Changing a nanobody at the surface of a thermonuclease family protein

A tryptophan on a helix marks this site on the target, a thermonuclease family protein from Sphingomonadaceae. Near it lie a charged loop and a stretch of strand. The binder is a 126-residue nanobody. All structures and outcomes here come from computer prediction, not from experiment.

Target sequence: MSSCHAIDGDTLRCGEERIRLVGIDAPELPGHCRPGRMCAPGDPYAATSGLSDMVRSTMPIQRYGVDKYGRTIAALEGTQGDLSCAQLRDGNAIYKPQWDDRLHVARTCPGAMKV

Starting binder: QVQLQESGGGLVQAGGSLRLSCAASGGTFSIGIMAWFRQAPGKAREFAAGIWWDSGTTDYEDSVKGRFTISRDNAKNTMYLQMNSLKPEDTAVYYCAAVGKDRSYISRDPDYYDYWGKGTQVTVSS

Predicted complex (target, then binder):
């Protein structure tokens, strides 16, 4: 997977494909947390910048599915390993088991899932 | 509970087309996602295509993309798979699968789906 850039703390655009990182939820940019939704706490700008800093020019990808918005649910390998795990370790996201297909995050970084 | 019945399978020559149907009944208001899986002899069941029931958003396995089209008719509670440019490698039992509205994405993992049809045989001769 190439030509990726962070859109927010759990979402990337890679060419024409939007990637939603498996198993995590990151803080939303201002105006993007719908009323009544339990949005992840934290600094959305720090979460986005942290993800951006770990993006490589070419990243291994495992695709798990597609959500109702057409985003690919996937795992990506960045400069510090699995991007979902790295965002959890850095405090830039929280664990979301309903998004953790085949327990990818739970199996890859069990110590990072403090939710 | 939700019941799924596939139809439309059969024998077709390579390059031909078939259209599969999956009729859903019994509690259909609870369906969020439906999918087609297929199982070739001696192989694991694999994802072919999936669809969000309400939005119509789709996902395709790479080997069928561009040849297969998944669709649905909400009024008839029926999902379809239009299969064009069929190859002998497409020979398999095709299964309809479904899962409720509490799910967040079309998963390619068969264990994600709660409801299954009995399958319909598709045979593509060379």

Numbering runs sequentially along each chain rather than by an antibody scheme. The binder's CDR2 and CDR3 loops make the contacts. Each variant is compared with its parent, the best design so far.

S104P changes the binder's Ser104, a CDR3 residue resting against target Trp99. What happens to predicted binding?

Result: It improves, and this variant becomes the parent. Pro104 touches both Trp99 and Gln98 on the target helix. Its ring probably offers more nonpolar surface and may also stiffen the loop.

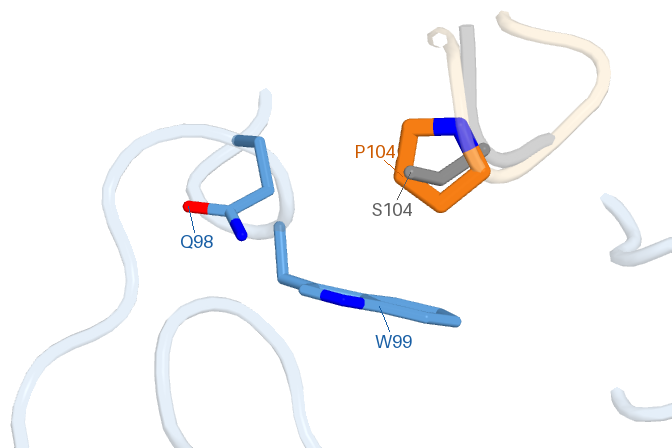
S104P beside target Gln98 and Trp99, with the old side chain gray, the new one orange and target residues blue. These views use one predicted model apiece and draw its polar contacts as dashes; only those that persist from model to model count as bonds in the text.

T58E changes Thr58 in CDR2, which only grazes target Val66. Is this a favourable change?

Result: It is predicted to be neutral, so the parent stays. Glu58 makes no lasting contact, and its charge presumably finds nothing to attract or repel.

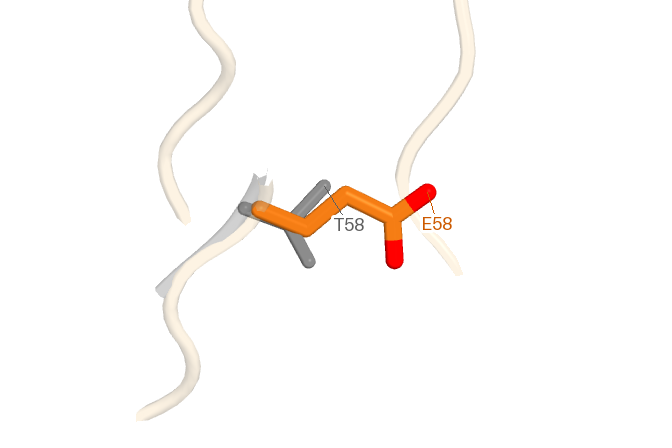
T58E, with no target residue close enough to draw.

F29S replaces Phe29 in CDR1, which has no regular contact with the target. Should it be avoided?

Result: Not necessarily, since predicted binding is about level, but it is not kept. Ser29 also stays clear of the target, which likely explains why losing the ring matters little.

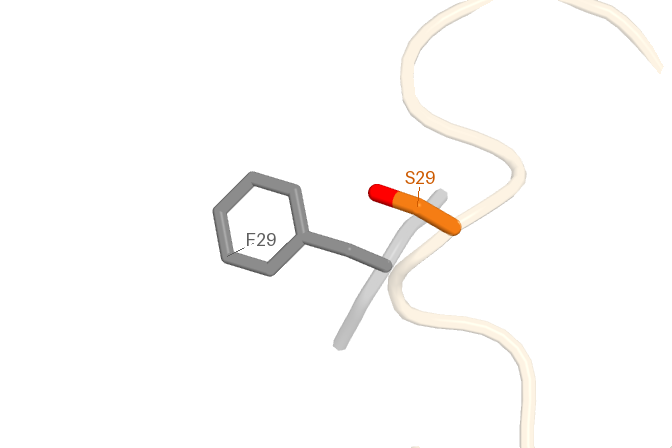
F29S, with no target residue near enough to show.

Y105D replaces Tyr105 in CDR3. The tyrosine lies against target Asp67, Ile73, Trp99 and Asp101, and hydrogen bonds to both the backbone and side chain of Asp101. Does the change strengthen predicted binding?

Result: No, it weakens greatly, and the model cannot place the binder reliably. Aspartate probably fails to fill the ring's space, while bringing negative charge near two target aspartates.

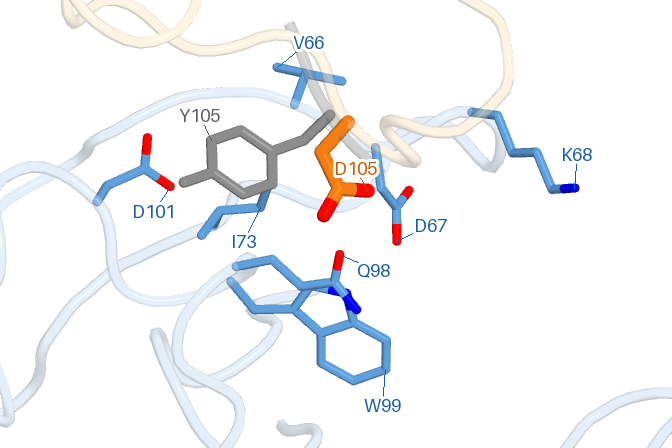
Y105D among target residues including Asp67, Ile73, Trp99 and Asp101.

Y105F keeps that ring and removes only the hydroxyl from the residue bonded to target Asp101. Does predicted binding drop?

Result: Yes, steeply. Phe105 touches the same four target residues, but both hydrogen bonds are gone. Packing alone seems insufficient, perhaps because Asp101 is left covered by a ring that cannot bond to it.

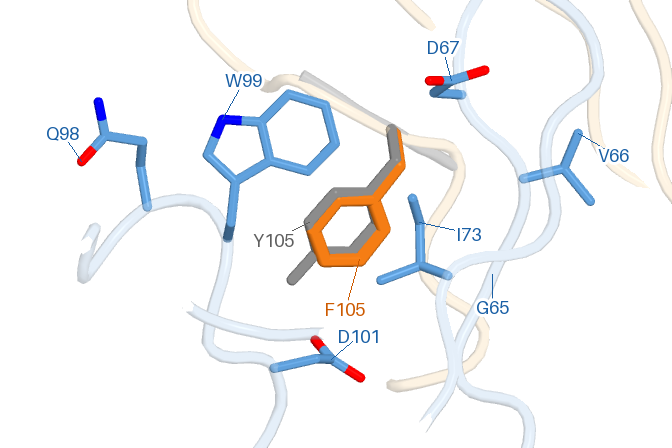
Y105F with target residues including Asp67, Ile73, Trp99 and Asp101.

D59R replaces Asp59, a CDR2 residue lying against target Val66. How does predicted binding shift, if at all?

Result: It shifts far downward, with no dependable placement of the binder. One lost contact hardly explains so much. Arginine may be too long here, or its charge may be unwelcome near target Arg63.

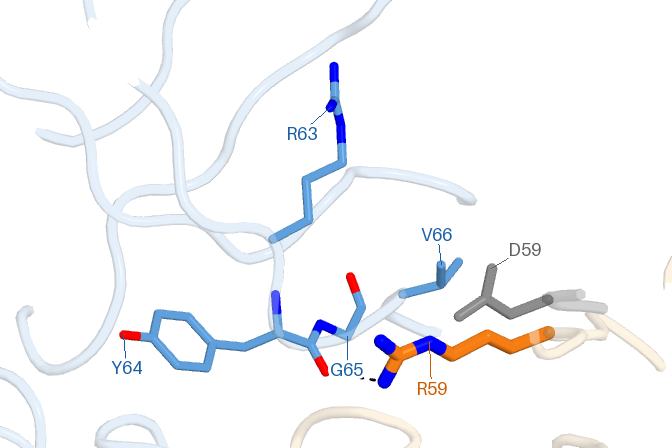
D59R beside target Arg63, Tyr64, Gly65 and Val66.

S55G and T57I come together in CDR2. Ser55 brushes target Lys68, while Thr57 leans on Lys68 and hydrogen bonds to its backbone. What happens to predicted binding?

Result: It improves, and both changes enter the parent. Gly55 has no persistent contact, and Ile57 gives up the hydrogen bond while touching Lys68 and Gly70. Extra packing could help, as could glycine's backbone freedom, but this variant cannot separate them.

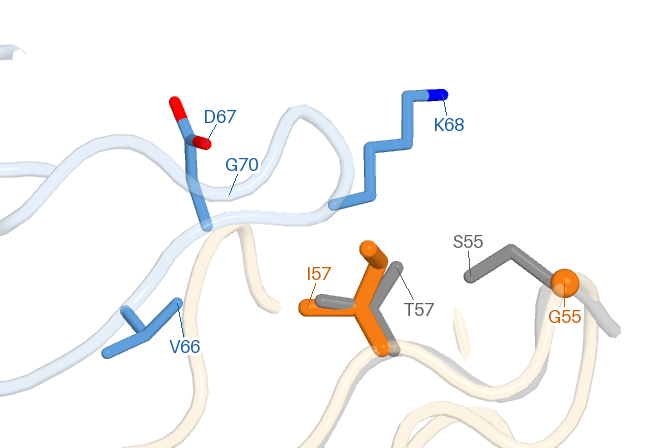
T57I and S55G near target Val66, Asp67, Lys68 and Gly70.

Y105T puts a short, hydroxyl-bearing side chain in place of the tyrosine that spans target Ile73, Trp99 and Asp101. Is that favourable?

Result: No, it is predicted to be highly unfavourable, and no trustworthy arrangement emerges. Threonine lacks the ring and probably cannot carry its hydroxyl as far as Asp101.

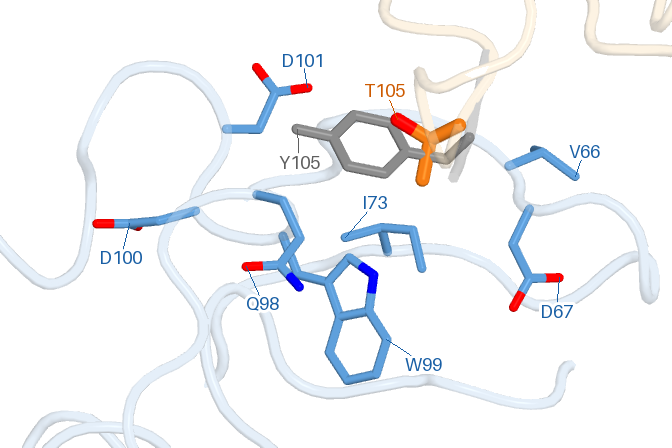
Y105T with target residues including Ile73, Trp99 and Asp101.

Y105R and R108E alter two CDR3 positions. Tyr105 bonds to target Asp101, and Arg108 forms a backbone-to-backbone hydrogen bond with target Tyr64. Should this pair be avoided?

Result: Yes, predicted binding falls sharply and the binder's position becomes uncertain. Arginine might seem suited to the nearby aspartates, but losing the tyrosine could by itself explain the fall. The effect of R108E remains unknown.

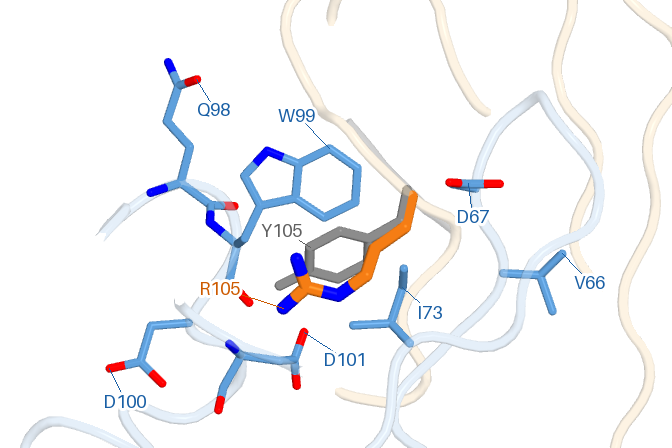
Y105R, laid onto the earlier design's pose, near target residues including Asp67, Trp99 and Asp101.

Y105L comes with D109S, also in CDR3. Tyr105 contacts target Asp67, Ile73, Trp99 and Asp101, while Asp109 touches Arg102 and sits near the like charge of Asp101. Does the pair give stronger predicted binding?

Result: No, it is much weaker. Leu105 touches Tyr64, Gly65, Ile73 and Asp101, losing Asp67, Trp99 and the hydrogen bonds. Ser109 still meets Arg102. Any relief from charge repulsion seems outweighed by losing the tyrosine, though the two effects are not isolated.

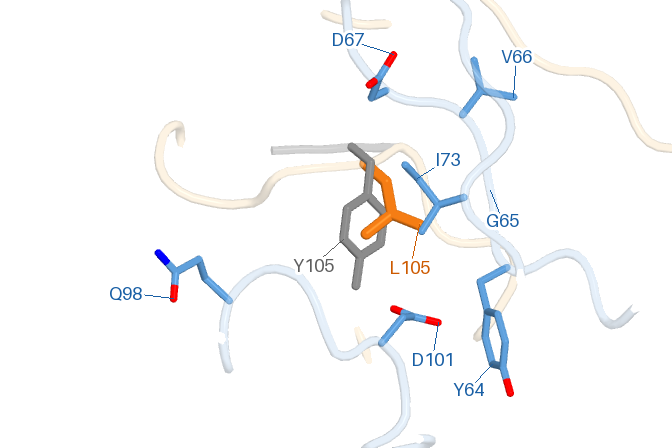
Y105L among target residues including Tyr64, Gly65, Ile73 and Asp101.

Y112R replaces Tyr112 in CDR3, which lightly touches target Asp101. Does predicted binding drop?

Result: Yes, it drops, even though Arg112 hydrogen bonds to the backbone of target Gln98 and Asp100. The contacts do not explain the loss. The tyrosine may help support the shape of CDR3.

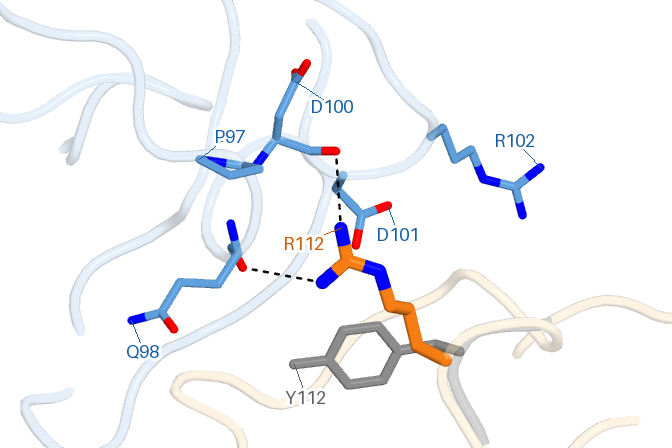
Y112R beside target Pro97, Gln98, Asp100, Asp101 and Arg102.

I106A shortens Ile106, a CDR3 residue whose backbone hydrogen bonds to the backbone of target Val66. Which way, if any, does predicted binding shift?

Result: It shifts upward, and Ala106 joins the parent. The backbone bond remains, so the listed contacts leave the gain unexplained. A smaller side chain may let the loop settle more easily against the strand.

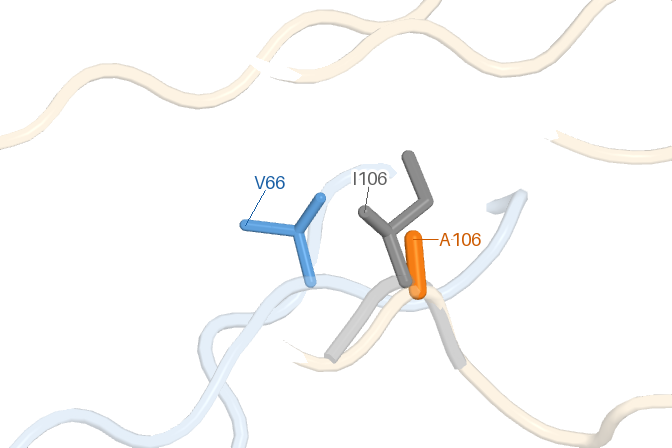
I106A beside target Val66.

I57T restores threonine in CDR2, where Ile57 now rests on target Gly70. What happens to predicted binding?

Result: It stays about level, and the parent keeps Ile57. Thr57 regains its contact and backbone hydrogen bond with Lys68, apparently an even trade. This suggests that Gly55 contributed to the earlier joint gain, although the parent has changed since then.

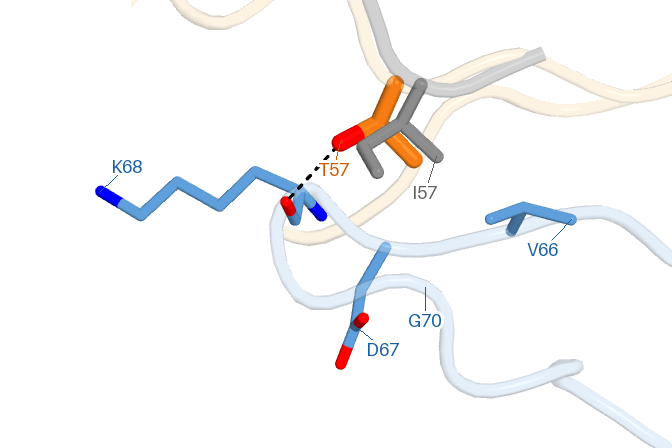
I57T near target Val66, Asp67, Lys68 and Gly70.

S107V replaces Ser107, a CDR3 residue that hydrogen bonds to target Asp101. Is the change favourable?

Result: No, predicted binding is far poorer, and the model finds no convincing fit. Valine has no hydroxyl to offer and probably crowds the carboxylate with nonpolar bulk.

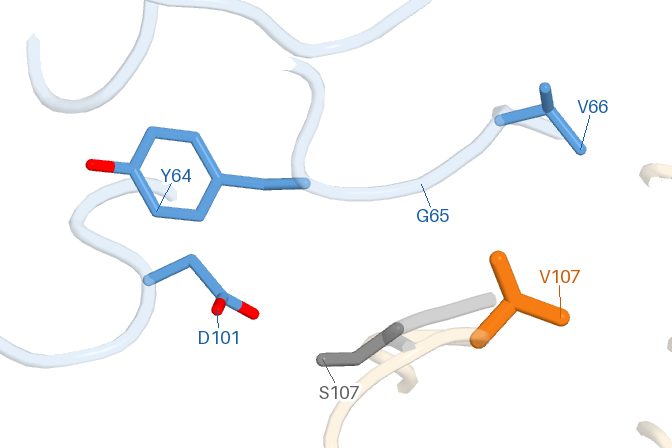
S107V, laid onto the earlier design's pose, near target Tyr64, Gly65, Val66 and Asp101.

W52V replaces Trp52 in CDR2, which lies against target Asp67 and Lys68 and hydrogen bonds to the backbone of Val66 and Asp67. Should it be avoided?

Result: Yes, predicted binding declines. Val52 touches only Lys68, which the binder's Ile57 now also contacts. That apparently cannot replace the broad indole ring and its hydrogen bonding.

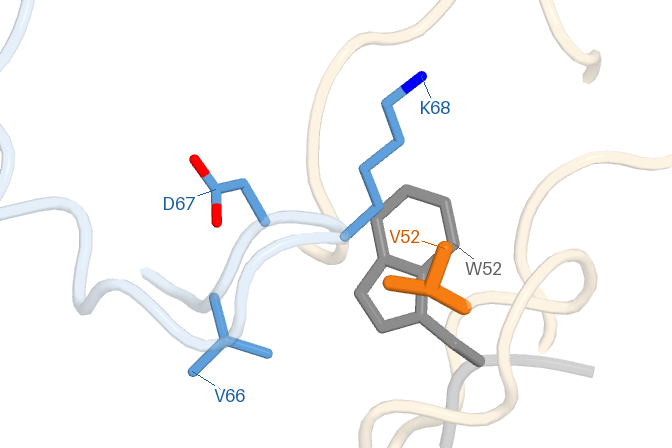
W52V beside target Val66, Asp67 and Lys68.

The best design carries S55G, T57I, S104P and I106A. Its interface is modelled with confidence, and its predicted binding is far better than that of the start.

Final binder: QVQLQESGGGLVQAGGSLRLSCAASGGTFSIGIMAWFRQAPGKAREFAAGIWWDGGITDYEDSVKGRFTISRDNAKNTMYLQMNSLKPEDTAVYYCAAVGKDRPYASRDPDYYDYWGKGTQVTVSS

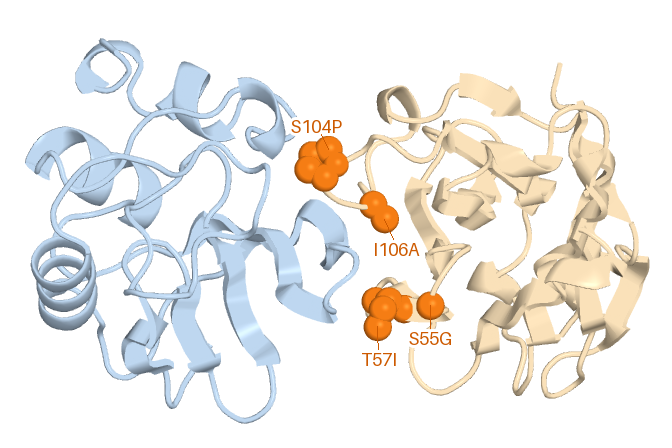
The final complex, with the target pale blue, the binder pale orange and side chains that differ from the start as orange spheres.

The predictions favor a binder that gives target Asp101 two hydroxyl partners, Tyr105 and Ser107. Position 105 appears to need both ring and hydroxyl, since every replacement tried does badly, even phenylalanine. Along the target strand, the binder's residues 106 and 108 bond through their backbones to Val66 and Tyr64, with small alanine preferred to isoleucine at 106. Pro104 suits the helix at Gln98 and Trp99, and Asp109 forms a salt bridge with target Arg102, though its value is not tested alone.

In CDR2, the predictions favor keeping the large, hydrogen-bonding Trp52 and the short, acidic Asp59, with Gly55 alongside either isoleucine or threonine at 57. Positions 29 and 58 tolerate the changes tried. They argue against removing either hydroxyl at Asp101, shrinking Trp52 to valine, or placing arginine at 59 or 112.